Interviewer: The target is a CheW-like domain-containing protein from Ferroacidibacillus organovorans: MEKVVLFRVGAERFAVPVDRVQSIERIPELTLVPYAPTFVKGMTSLRGQIVPVIDLSERFSYESTSSEHERRMLVVLTRDEWVGLLVDAAQDVIEVQDGARQPAPRVGLSLRREFLLGVIRQNEQLIMMLDLDALFTDEEKDAVRSGMEMVQ

The starting minibinder has 67 residues: SKEEERRTGELVRALYARGEELDQLKKENAGDVKRMAELKAELEAVINAFDFAINKLLRLFRESNRQ

Where do they meet?

Designer: The binder's second helix lies across the target's strands, meeting hydrophobic Val18, Ile24 and Val93, with charged Lys3, Arg26 and Arg72 around them. Its first helix reaches target Glu70. All structures and binding changes here are computed, not measured.

Interviewer: Take Y16R, D23V and L43I together. Tyr16 rests on target Glu70, Asp23 grazes target Ser67 and His69, and Leu43 sits against that histidine. Does the binder become less sticky?

Designer: Yes, it is predicted to be less sticky than the parent sequence, our best design so far. No reliable pose emerges, so I can't single out a swap.

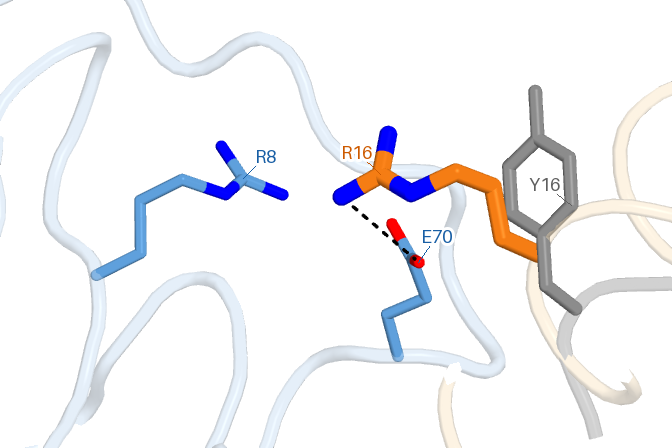
Y16R near target Arg8 and Glu70, with the old side chain gray, the new one orange and target residues blue. Throughout, dashed lines are the polar contacts of just the one model drawn; the discussion ignores those that don't recur across predictions.

Interviewer: Phe61 lies against target Lys3, Val18, Val93, Ile94 and Glu95. How does F61M compare with the parent sequence?

Designer: It is predicted to bind better and becomes the parent sequence. Methionine keeps those partners, while Ile54 gains target Ala90 and Leu58 gains target Ile24. Its flexibility may let the helix settle closer.

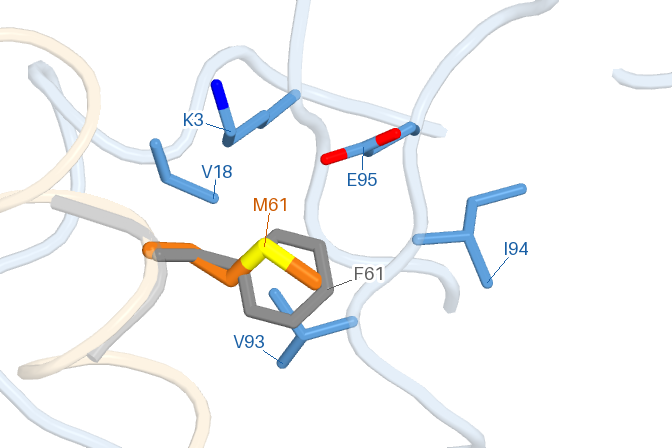
F61M among target Lys3, Val18, Val93, Ile94 and Glu95.

Interviewer: Would F52Y, L58V and M61R improve our hit? Phe52 has no steady partner, Leu58 covers target Val18, Val21, Ser23 and Ile24, and Met61 holds its patch.

Designer: No, a large predicted setback, with no trustworthy pose. Shortening Leu58 could leave a gap, and Arg61 would bring positive charge beside target Lys3.

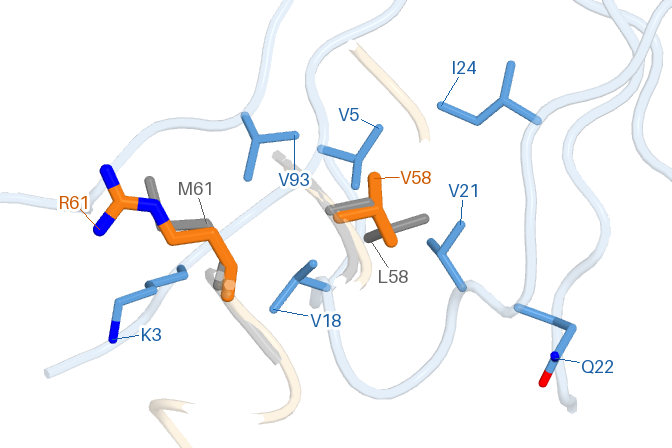
L58V and M61R near target Lys3, Val18, Ile24 and Val93.

Interviewer: Ile47 leans on target Arg26. Is the I47T mutant less sticky?

Designer: No, about equally sticky in the prediction, so the parent sequence stays. Threonine still meets Arg26, though Phe50 loses target Ala90. A smaller, polar group seems acceptable here.

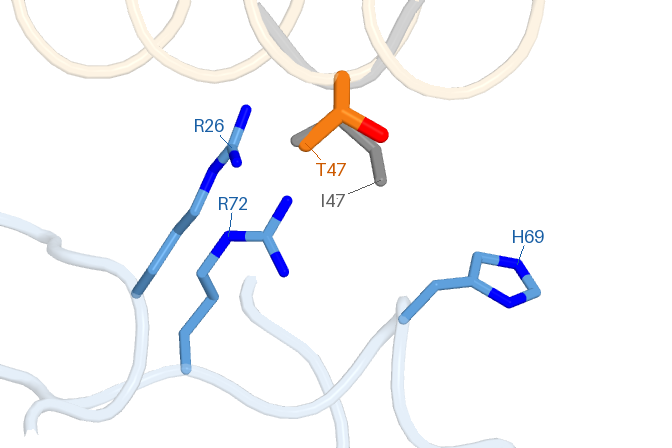
I47T beside target Arg26, His69 and Arg72.

Interviewer: Leu22 makes no lasting target contact. How does L22I compare?

Designer: It is predicted to bind comparably and isn't kept. Isoleucine also stays clear of the target, which probably explains the similarity, although Phe50 again loses target Ala90.

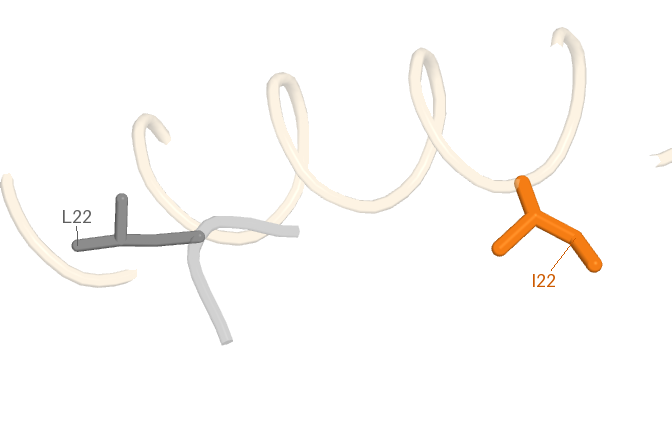
L22I, with the old binder laid onto the new pose and no target residue close enough to draw.

Interviewer: Would L15S, F50W and R62F be an improvement? Leu15 skims target His69 and Arg72, and Phe50 touches target Ala90. Arg62 lies against target Val18 and Asp19 and hydrogen-bonds to the backbone of Val21 and Gln22.

Designer: No, the model gives a major setback and no dependable pose. Phenylalanine cannot make those hydrogen bonds, though the other swaps may contribute.

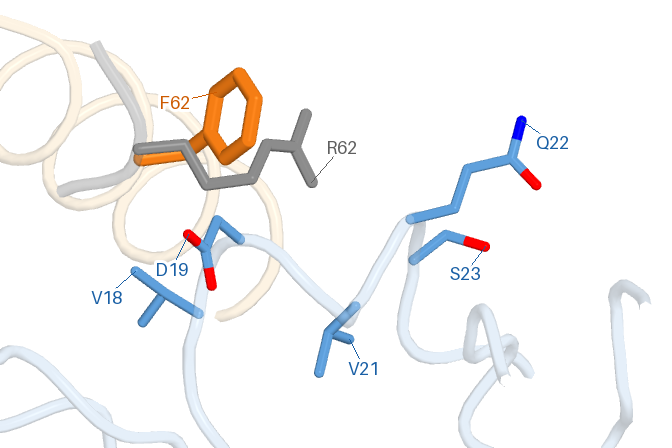
R62F near target Val18, Asp19, Val21 and Gln22.

Interviewer: With L58P, at the leucine covering target Val18, Val21, Ser23 and Ile24, is the binder less sticky?

Designer: Yes, far less by prediction, and its placement is uncertain. Proline probably disrupts the helix while removing hydrophobic bulk.

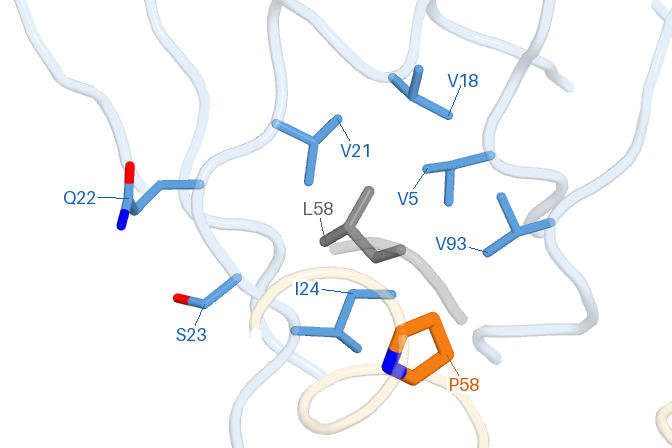
L58P laid onto the earlier pose, near target Val18, Val21, Ser23 and Ile24.

Interviewer: How does R62F alone compare, replacing the arginine bonded to the target's backbone?

Designer: It is predicted to bind worse, without a convincing pose. This isolates the swap and suggests that the backbone carbonyls of target Val21 and Gln22 favor a hydrogen-bond donor.

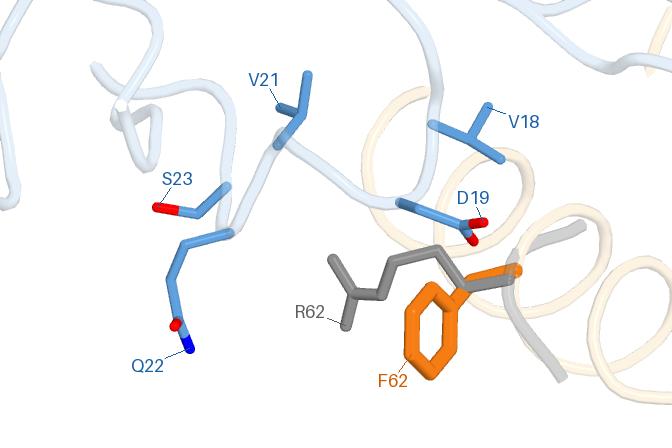
R62F beside target Val18, Val21, Gln22 and Ser23.

Interviewer: Would E44R, N55L and R62W improve our hit? Glu44 forms a salt bridge with target Arg26, Asn55 bonds to target Ile24's backbone, and Arg62 has its backbone bonds.

Designer: No, a severe predicted setback, with the pose unresolved. Arg44 would face a like charge, leucine has no side-chain hydrogen bonds, and tryptophan is unlikely to reproduce arginine's.

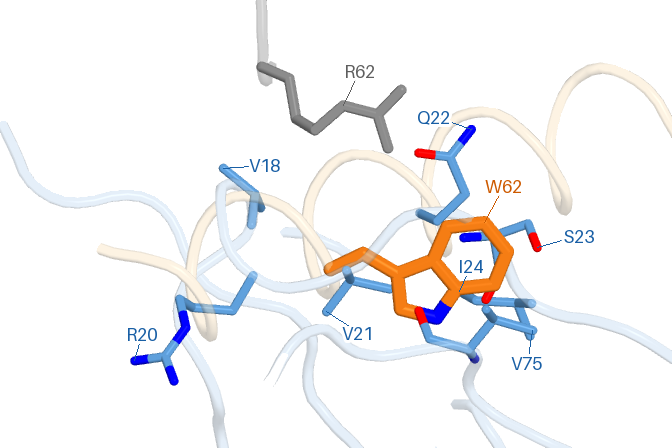
R62W laid onto the earlier pose, near target Val18, Val21 and Gln22.

Interviewer: Consider F50L, M61L and N65A. Phe50 touches target Ala90, Met61 spans target Val18 and Val93, and Asn65 hydrogen-bonds to target Lys3 and Asp19. Less sticky?

Designer: Yes, much less in the model, with no reliable pose. Alanine gives up Asn65's bonds, and the leucines may fit poorly, but their effects aren't separable.

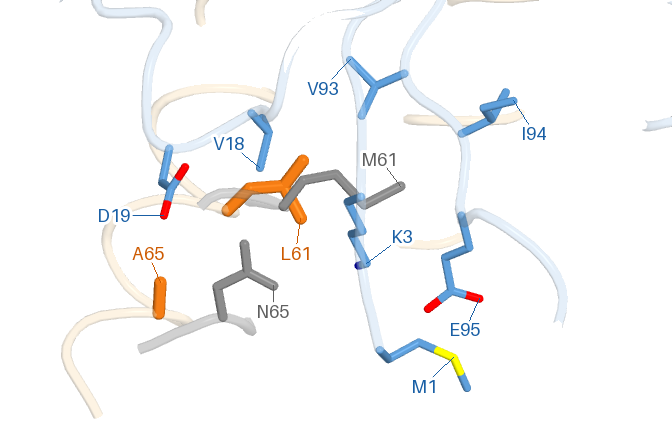
M61L and N65A near target Lys3, Val18, Asp19 and Val93.

Interviewer: How do E20Q, I47T and M61L compare? Glu20 has no steady partner, Ile47 meets target Arg26, and Met61 sits in its patch.

Designer: Predicted binding is far worse, and no clear pose appears. I47T alone changes little, so I suspect leucine's shorter, branched shape at 61, without excluding E20Q.

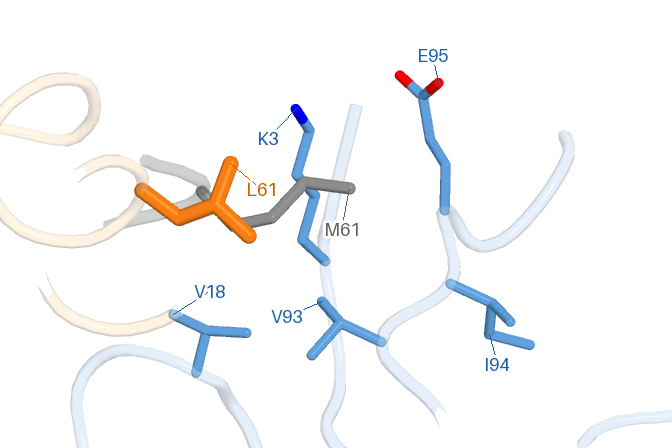
M61L among target Lys3, Val18, Val93, Ile94 and Glu95.

Interviewer: Would Y16R, L57W and M61D be an improvement? Tyr16 now only brushes target Glu70, while Leu57 and Met61 share target Val93.

Designer: No, a large computed setback, with no credible pose. Aspartate would put charge against hydrophobic residues and near target Glu95, and tryptophan might crowd Val93.

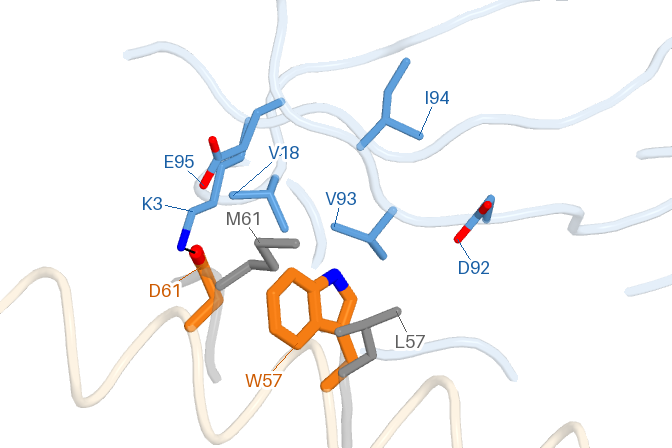
M61D and L57W near target Val18, Asp92, Val93 and Glu95.

Interviewer: Take G19Q, K26N and N65D. Binder Gly19 grazes target His69, binder Lys26 pairs with target Glu68, and Asn65 bonds to target Lys3 and Asp19. Less sticky?

Designer: Yes, far less as modelled, with the pose in doubt. Asp65 could repel target Asp19, glutamine may crowd His69, and asparagine cannot keep the salt bridge.

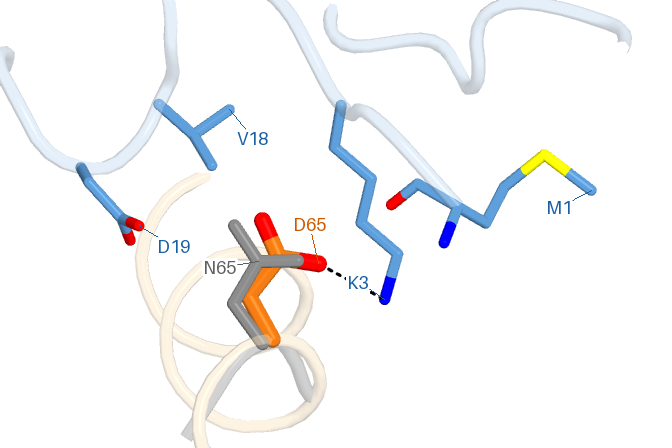
N65D near target Met1, Lys3, Val18 and Asp19.

Interviewer: How do Y16F, G19A and L22I compare? Tyr16 and Gly19 lightly touch target Glu70 and His69 respectively, and Leu22 has no steady partner.

Designer: This mutant is predicted to bind far better and becomes the parent sequence. Phe16 rests on target Ala89 and Gln91, Ala19 still grazes His69, and Ile22 stays clear. Binder Arg13 reaches target Asp92, and binder Lys2 pairs with target Glu95, though binder Glu5 also nears that acid. Ile47 loses target Arg26, Phe50 loses Ala90, and Met61 loses Val18.

Removing the hydroxyl may let the ring settle against the strand, and alanine may steady the helix. L22I alone does little, but neither companion is isolated.

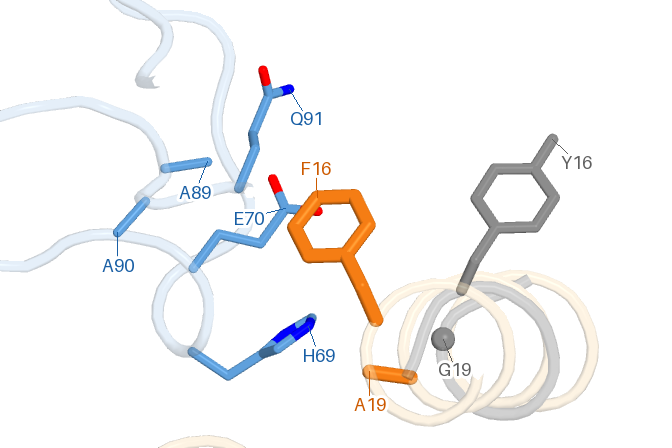
Y16F and G19A near target His69, Glu70, Ala89 and Gln91, with the old binder laid onto the new pose.

Interviewer: Would K26M, I47T and M61F improve our hit? Lys26 now lacks a steady partner, Ile47 meets target His69, and Met61 touches target Lys3, Val93 and Ile94.

Designer: Yes, a predicted improvement, and the new parent sequence. Thr47 hydrogen-bonds to target Arg26, Phe61 regains target Val18 and Glu95, and Met26 makes no lasting contact. Leu58 loses target Ile24. Methionine is favored at 61 earlier and I47T is neutral, so the altered first helix may change what fits, though no swap gets sole credit.

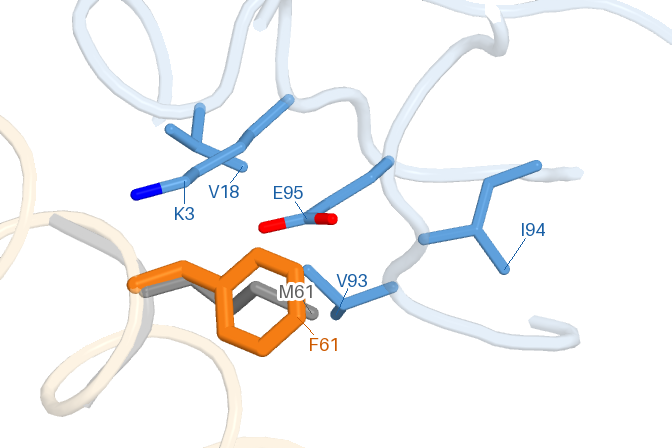
M61F among target Lys3, Val18, Val93, Ile94 and Glu95.

Interviewer: Consider R13V, L43R and N48Q. Arg13 forms a salt bridge with target Asp92, Leu43 lies on target His69, and Asn48 bonds to target Arg26. Less sticky?

Designer: Yes, less sticky by prediction. All three replacements only skim the target. Thr47 loses its bond to Arg26, while binder Asp23 loses target Ser67 and approaches like-charged Glu70. Glu44 gains a salt bridge to Arg26, apparently too little to compensate.

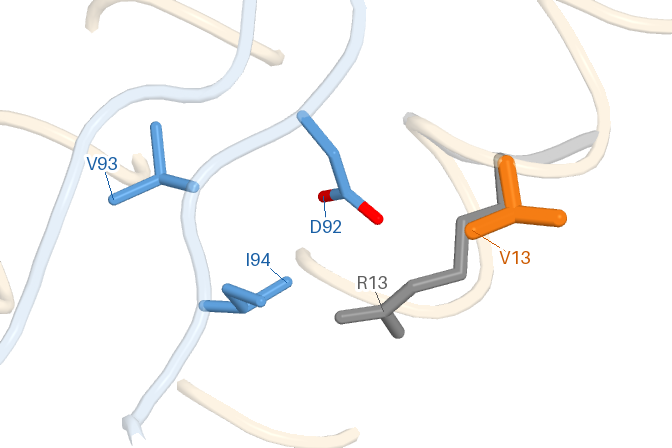
R13V near target Asp92, Val93 and Ile94.

Interviewer: How do E20A, L43V and L58I compare? Glu20 sits near like-charged target Glu70, Leu43 meets target His69, and Leu58 covers target Val18, Val21 and Ser23.

Designer: Predicted binding is comparable, so the parent sequence stays. Ala20 removes the charge conflict, Val43 keeps His69, and Ile58 meets target Val5, Val18 and Ile24. Elsewhere, Phe50 gains target Ala90 and Gln91, but binder Asp23 loses target Ser67 and Phe61 loses Glu95. Gains and losses may cancel.

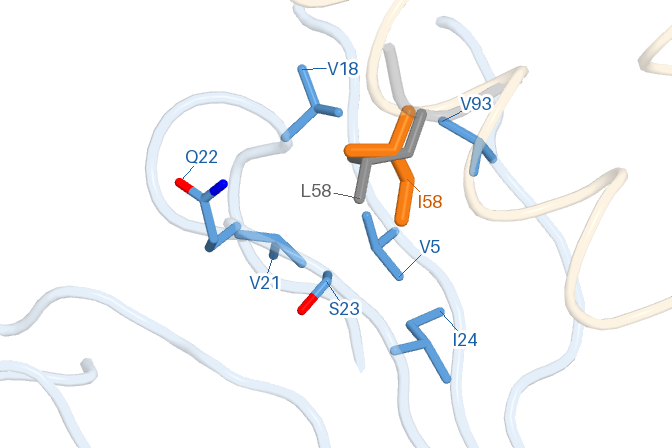
L58I near target Val5, Val18, Val21 and Ile24.

Interviewer: Which design is best overall?

Designer: The one carrying Y16F, G19A, L22I, K26M and I47T, with 61 back to phenylalanine. It has a confident modelled interface and is predicted to bind far better than the start: SKEEERRTGELVRALFARAEEIDQLMKENAGDVKRMAELKAELEAVTNAFDFAINKLLRLFRESNRQ

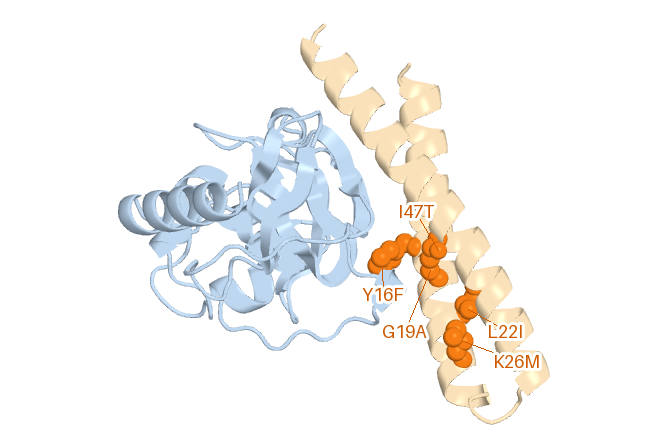
The final complex, with the target pale blue, the binder pale orange and side chains differing from the start as orange spheres.

Interviewer: What does this target want from a binder?

Designer: The predictions favor hydrophobic Ile54, Leu57, Leu58 and Phe61 over the target's Val18, Ile24 and Val93. Isoleucine appears tolerable at 58, and methionine can suit 61.

Around that core, they favor polar partners: Arg62 and Asn55 for the target's backbone, Ser64 and Asn65 for its Lys3, and Thr47, Asn48 and Asp51 for its Arg26. On the first helix, they favor Phe16 against target Ala89 and Gln91, alongside Ala19, with Arg13 pairing with target Asp92.

The clearest things to avoid are proline at 58 and phenylalanine at 62. Charge or leucine at 61, and alanine or aspartate at 65, also look unfavorable, though that evidence comes only from combined swaps.